User: Which surface does this nanobody cover on CsoR, the bacterial copper-sensing transcriptional repressor?

The target is: MKEPFKQKSLGQFKKAVGMLNKVIKMVDEDLYCMDILQQSLAVNGIIKSANKTILEHHLNSCFKKGMQTNSLKVQQQLIDEVLRIVNKN

The starting binder is: QVQLQESGGGSVQPGGSLTLSCAASGYTGDINFVGWFRQAPGKENEGVAAIFTSSGFATYADSVKGRFTISRDNAKDTVYLRMNSLKPEDTAIYYCASVVVDMDRKTAGLYWGQGTQVTVSS

Modelled complex:
Amino acid sequence: MKEPFKQKSLGQFKKAVGMLNKVIKMVDEDLYCMDILQQSLAVNGIIKSANKTILEHHLNSCFKKGMQTNSLKVQQQLIDEVLRIVNKN
Amino acid sequence: QVQLQESGGGSVQPGGSLTLSCAASGYTGDINFVGWFRQAPGKENEGVAAIFTSSGFATYADSVKGRFTISRDNAKDTVYLRMNSLKPEDTAIYYCASVVVDMDRKTAGLYWGQGTQVTVSS
């Protein structure tokens, strides 16, 4: 994965790991379940943001390689790859 | 139905400036990419500039670095290409393209505008 997307996605995942470790501690210490849930949902939000960063890295590669109107095959490959990722969610 | 509408094309003298706009409508989900492409007579389509809306990064072709600036108006779903110090070799039809993704509805698409002519001549 290329910069600047690599550094951004690494930071997002590292933040998610740190926040998830906090969630584990909150569960272990029997804290209020709605506070645990709020922190868990915040972790999910960071992971979703990281996923968008990774998608945008792919789109940047497509921009450089040929989101050009004279290459229908490349345009079709781009759409198919994006659809595969979207459909797995 | 997703629609992209370009505006701001026209004729200018060398050294002049133009600002192109790309307005998006009819979409669900997120716009993840907006790019400007251009095609001059007898040449292949060329990527000019792109903005990635979640990461906030912008990228430019070497031929336009320092002269062109891409920006986004989050409130209006509009992307601008400010073109300064225009040269005759910038003469082309400029196209806006966008990738729109809706993770909840599991849809993704690549959409193109109709194109706007930019002419730089004496």

Reply: It covers a largely helical face where hydrophobic side chains lie among charged and polar ones. All structures and binding outcomes here are computed, not measured. Numbering runs sequentially along each chain, without an antibody scheme. Each step is compared with the parent sequence, the best design up to that point.

User: If you try Thr107 to Asp in the binder, what do you anticipate?

Reply: A decline in predicted binding. In CDR3, Thr107 only grazes target Val86, and the variant cannot be placed reliably. A charge may be unwelcome beside that hydrophobic side chain.

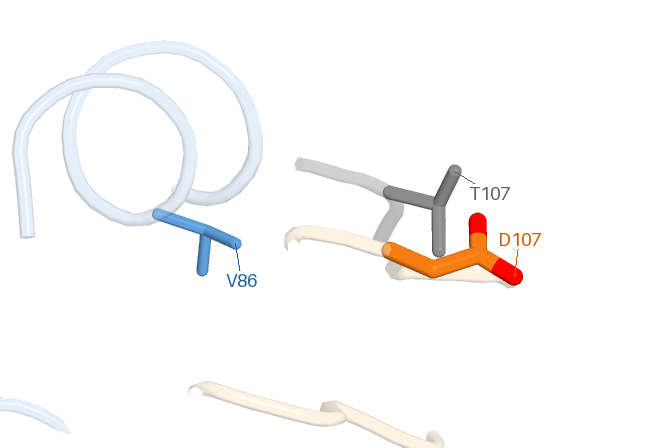
Binder Thr107 to Asp beside target Val86, with the old side chain gray, the new one orange and the target's residues blue. Dashes in these pictures mark polar contacts in a single prediction; only those that persist from model to model count as bonds in the text.

User: What happens with Phe57 to Met?

Reply: Predicted binding goes down. This CDR2 ring rests against target Pro4, Phe5 and Lys8, while the methionine variant has no dependable pose. A flexible chain may be a poor replacement for a flat aromatic face.

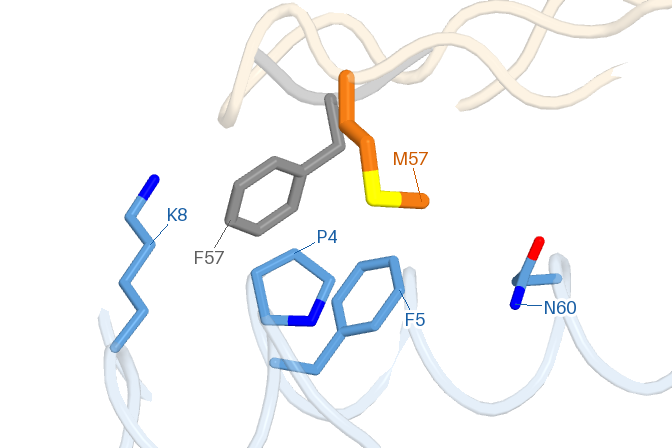
Phe57 to Met, with target Pro4, Phe5, Lys8 and Asn60.

User: Would Phe52 to Tyr strengthen the grip?

Reply: No, it is predicted to weaken it. Phe52 in CDR2 nestles among target Phe5, Glu56, Leu59 and Asn60. The variant's placement is uncertain, but the site may have little room for an added hydroxyl.

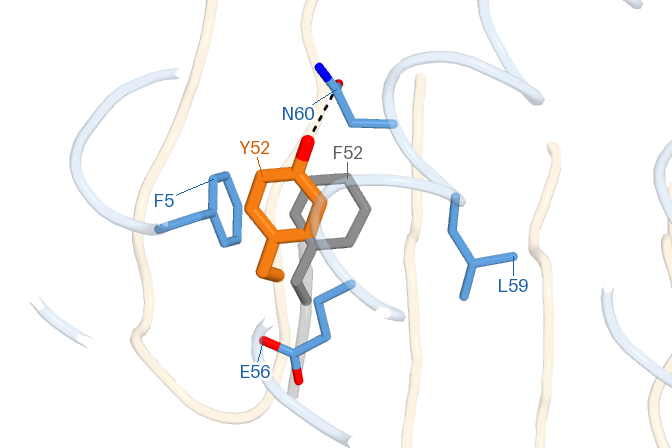
Phe52 to Tyr, with target Phe5, Glu56, Leu59 and Asn60.

User: What is the net effect of Gly109 to Leu?

Reply: A net loss in computed binding. This CDR3 glycine just brushes target Ile79. Leucine finds no lasting contact, and binder Phe33, Ser54 and Ser55 lose their packing against target Met67, Lys52 and Lys8, respectively. The bulk may disturb how the binder sits.

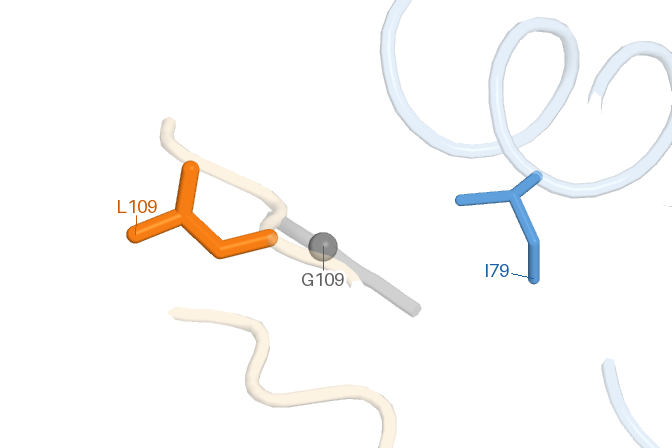
Gly109 to Leu, beside target Ile79.

User: What do you expect from Leu110 to Gln?

Reply: A predicted decline. Leu110 in CDR3 lies against target Met67, Gln75 and Ile79, and no trustworthy pose emerges with glutamine. A polar amide probably suits this mostly greasy patch less well.

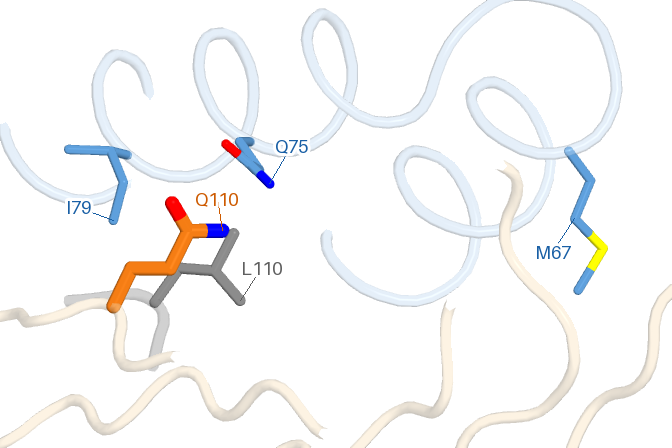
Leu110 to Gln, with target Met67, Gln75 and Ile79.

User: How does binding respond to Phe33 to Gln?

Reply: It is predicted to go up, and this variant becomes the parent sequence. The CDR1 phenylalanine touches target Leu59, Phe63 and Met67, whereas glutamine keeps only Leu59. Nearby, binder Ile31 gains packing against target Lys52 and Leu55, and binder Asp30 trades its salt bridge with Lys52 for a backbone hydrogen bond. Binder Phe37 loses target Met67, and binder Ser54 loses Lys52. Removing the ring may let CDR1 settle more favorably.

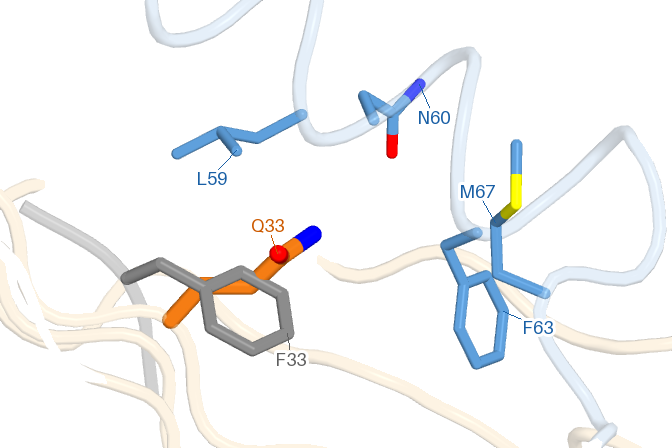
Phe33 to Gln, with target Leu59, Asn60, Phe63 and Met67.

User: Would Asp30 to Tyr tighten the hold?

Reply: No, the modelled hold weakens. This CDR1 position exchanges its backbone hydrogen bond to target Lys52 for packing against the same residue. Binder Val101 gains target Leu55, but the new packing apparently does not repay the loss.

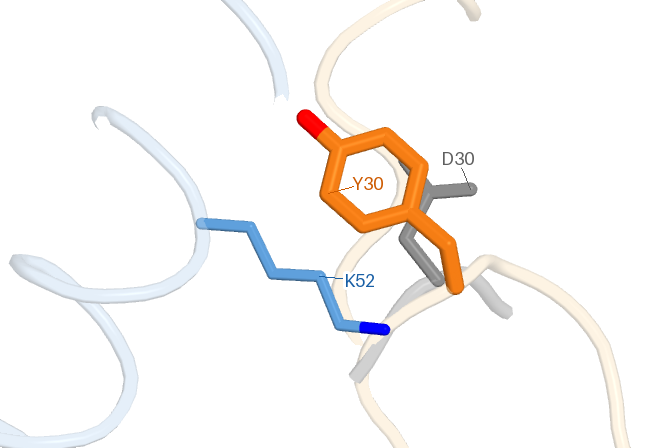
Asp30 to Tyr, beside target Lys52.

User: What is the net result of Met103 to Leu?

Reply: No net effect is predicted, so methionine stays. From CDR3, it touches target Asn51, Lys52 and Asn89, with a backbone hydrogen bond to Asn89. Leucine keeps only Lys52, though a new contact between binder Val101 and target Leu55 may compensate.

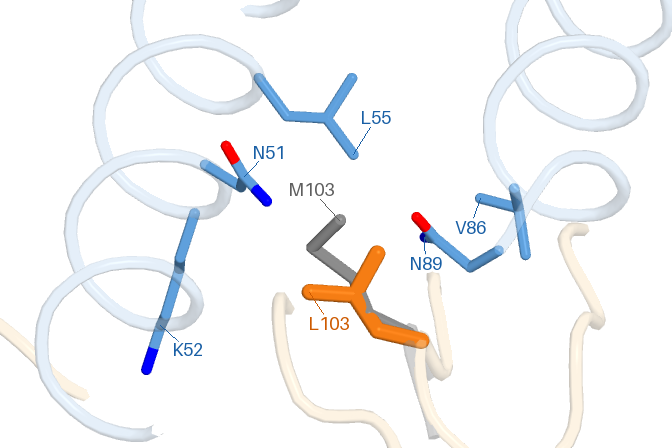
Met103 to Leu, with target Asn51, Lys52, Leu55 and Asn89.

User: What would you anticipate for Val101 to Ser?

Reply: A large decline in predicted binding. This CDR3 valine sits against target Val82, while serine merely skims Leu55. Binder Ile31 loses target Lys52 and Leu55, and binder Asp30 reverts to its salt bridge. Despite some new packing elsewhere, the interface seems to need a hydrophobic support here.

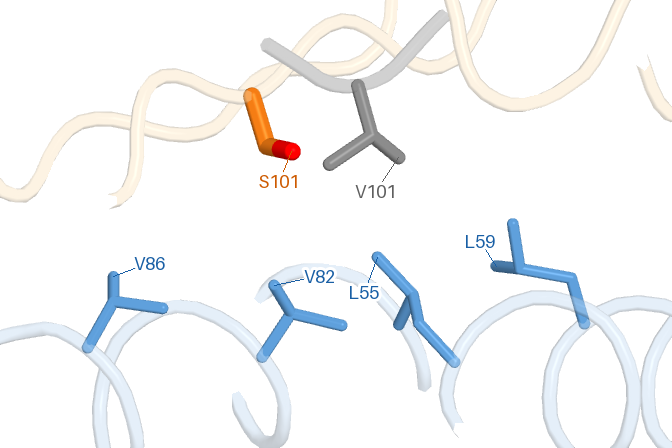
Val101 to Ser, with target Leu55, Leu59, Val82 and Val86.

User: What happens in the Ile31 to Phe variant?

Reply: Computed binding stays put, and isoleucine is kept. Both side chains reach target Leu55 and Glu56 from CDR1, but the ring swaps Lys52 for Leu59. The binder's framework gains contacts with target Gln68 and Thr69, while binder Met103 loses target Asn51. Either hydrophobic residue appears to serve.

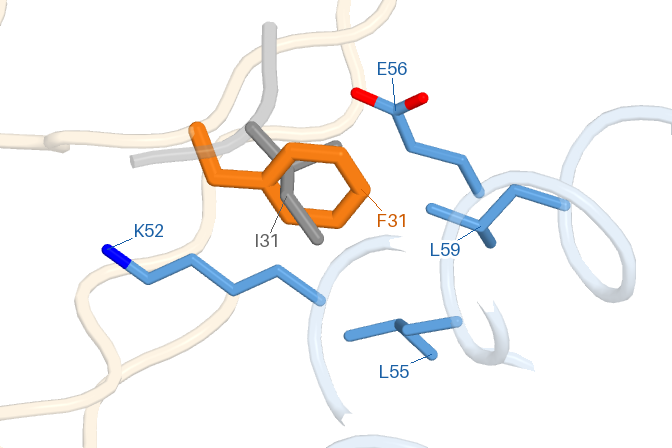
Ile31 to Phe, with target Lys52, Leu55, Glu56 and Leu59.

User: Does Lys106 to Asn strengthen binding?

Reply: No, predicted binding is far weaker. Lys106 in CDR3 lies along target Val86 and Asn87, and the variant has no convincing placement. Asparagine may be too short to supply the packing of lysine's long hydrocarbon stem.

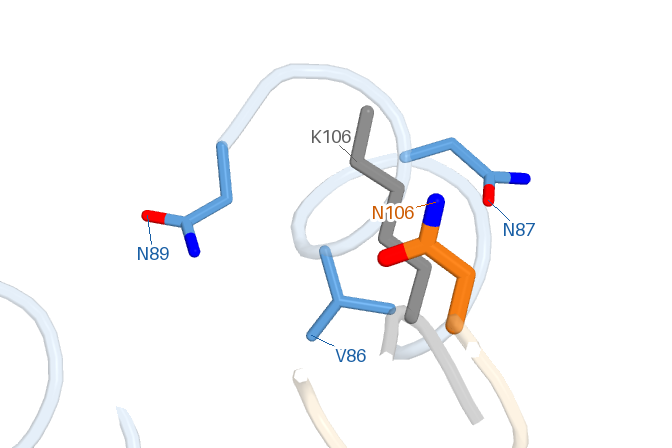
Lys106 to Asn, laid onto the parent sequence's pose, with target Val86, Asn87 and Asn89.

User: On balance, what does Gly109 to Asn do?

Reply: It brings a predicted loss. Asparagine, like glycine, hardly reaches target Ile79, and binder Met103 loses its packing and hydrogen bond with target Asn89. Since leucine also fares worse, CDR3 may depend on glycine's small size or backbone freedom here.

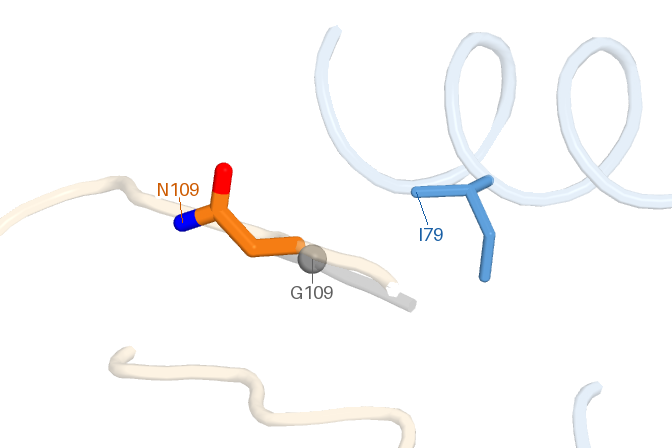
Gly109 to Asn, beside target Ile79.

User: What outcome do you expect from Val99 to Ile?

Reply: A predicted improvement, which is carried into the parent sequence. This CDR3 residue keeps its contact with target Leu59 and now reaches Gln68 too. The extra carbon plausibly fills a gap while preserving the branched, hydrophobic shape.

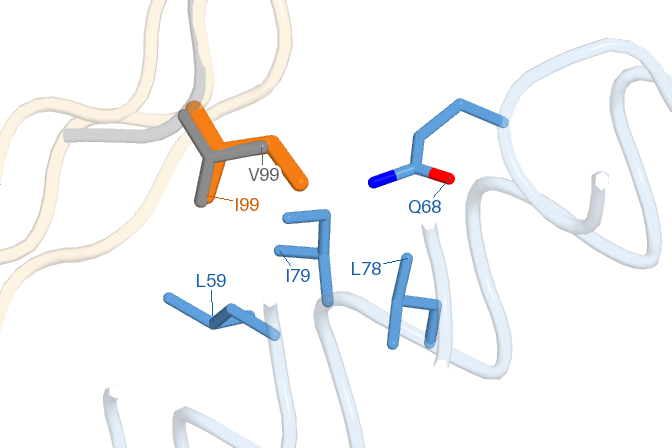
Val99 to Ile, with target Leu59, Gln68, Leu78 and Ile79.

User: Where does binding go with Arg105 to Ala?

Reply: It is expected to stay about level, so arginine remains. Neither side chain makes a persistent contact with the target, which suggests that this CDR3 position contributes little directly.

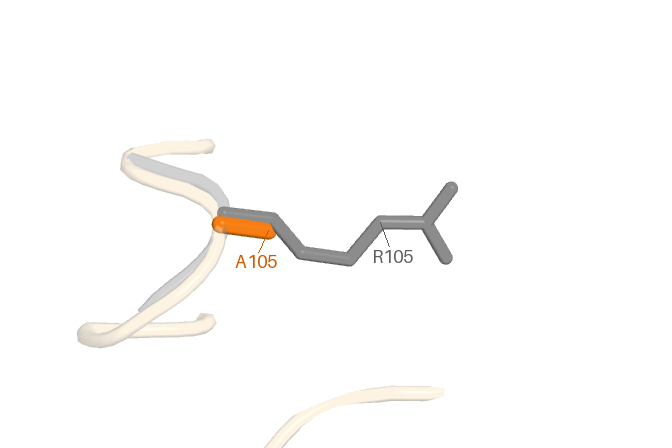
Arg105 to Ala, with no target residue close enough to draw.

User: Would Ile99 to Ser give a firmer grip?

Reply: No, the computed grip weakens sharply. Isoleucine's packing against target Leu59 and Gln68 shrinks to a faint touch on Leu59, and binder Met103 lets go of target Asn89. The order of isoleucine, valine, then serine suggests that hydrophobic filling matters here.

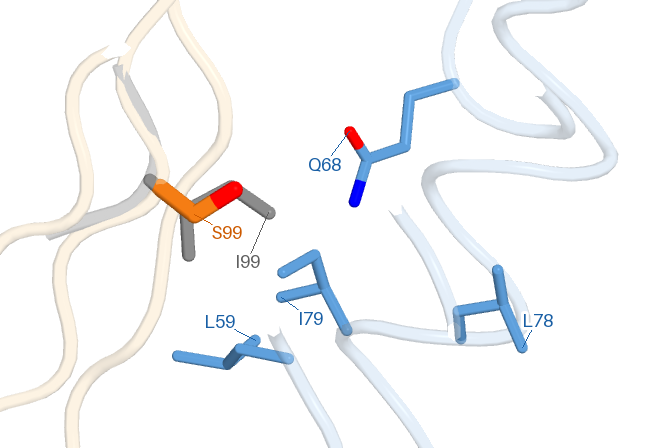
Ile99 to Ser, with target Leu59, Gln68, Leu78 and Ile79.

User: What is the net effect of Val100 to Thr?

Reply: A net gain in predicted binding, and the substitution joins the parent sequence. Neither residue holds a steady target contact from this CDR3 position, but binder Gln33 gains a hydrogen bond to target Gln68. The benefit looks indirect, and the contacts do not show how it arises.

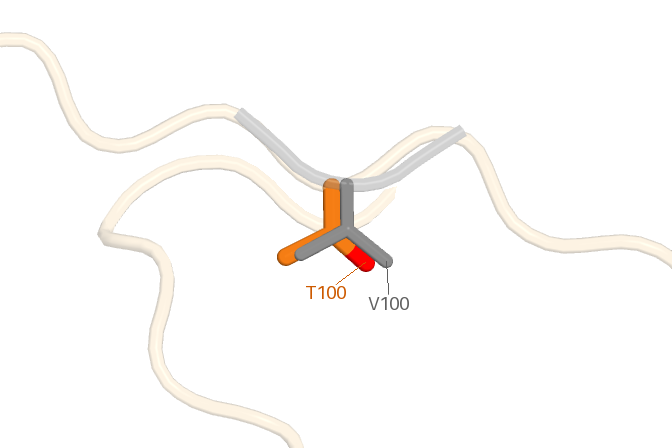
Val100 to Thr, with no target residue near enough to show.

User: If you try Ile31 to Gln, what do you anticipate?

Reply: A decline in modelled binding. Glutamine still touches target Lys52 and hydrogen bonds to its backbone, but gives up Leu55 and Glu56, although binder Val101 picks up Leu55. Given that phenylalanine is tolerated, hydrophobic coverage seems worth more here than the new bond.

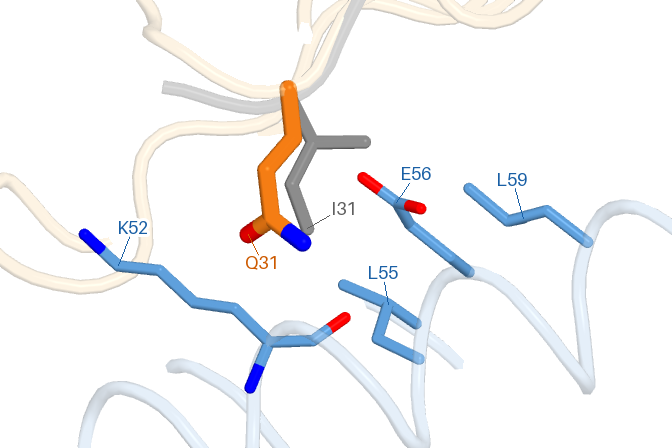
Ile31 to Gln, with target Lys52, Leu55, Glu56 and Leu59.

User: What happens with Phe52 to Arg?

Reply: Predicted binding falls steeply. The ring lies against target Glu56, Leu59 and Asn60. Arginine forms a salt bridge with target Glu3 and hydrogen bonds to Asn60 and the Glu56 backbone, but leaves Leu59. The binder shifts, and its Gln33 exchanges target Leu59 and Gln68 for Asn60 and Phe63. Together with the tyrosine result, this suggests a preference for a wholly nonpolar ring.

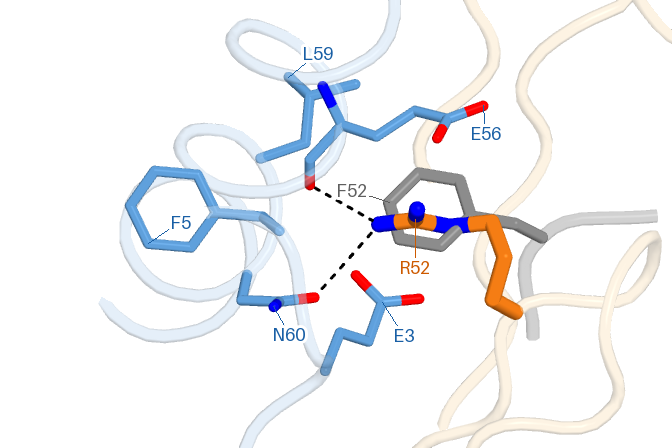
Phe52 to Arg, with target Glu3, Phe5, Glu56, Leu59 and Asn60.

User: Which design comes out best overall?

Reply: The one combining Phe33 to Gln, Val99 to Ile and Val100 to Thr. It is predicted to bind far better than the start, with moderate confidence in its modelled interface.

Its sequence is: QVQLQESGGGSVQPGGSLTLSCAASGYTGDINQVGWFRQAPGKENEGVAAIFTSSGFATYADSVKGRFTISRDNAKDTVYLRMNSLKPEDTAIYYCASITVDMDRKTAGLYWGQGTQVTVSS

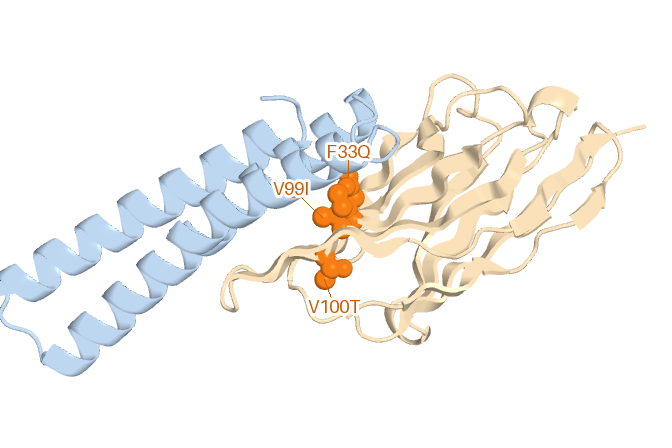
The whole final complex, with the target pale blue, the binder pale orange and the side chains that differ from the start as orange spheres.

User: What does this target want from a binder?

Reply: The predictions favor hydrophobic coverage of its helices. Around target Leu55 and Leu59, that means binder Phe52, Ile99, and isoleucine or phenylalanine at position 31. Binder Phe57 covers target Pro4 and Phe5, while binder Leu110, Val101 and the long Lys106 meet target Ile79, Val82 and Val86, respectively. Binder Phe37, Ala50 and Thr59 surround target Phe63, though no substitution tests them.

Polar residues are favored at particular binder positions: Gln33, which hydrogen bonds to target Gln68 and the Leu59 backbone; Asp30, with its backbone hydrogen bond to target Lys52; and Thr100, which seems to act indirectly. Leucine at binder position 103 and alanine at 105 are tolerated without predicted gain.

In the binder, the predictions argue against enlarging Gly109, putting aspartate at 107 or making the hydrophobic contact residues polar. The heaviest computed penalties come from serine at 99 or 101, asparagine at 106, and arginine at 52, despite the new salt bridge and hydrogen bonds that arginine brings.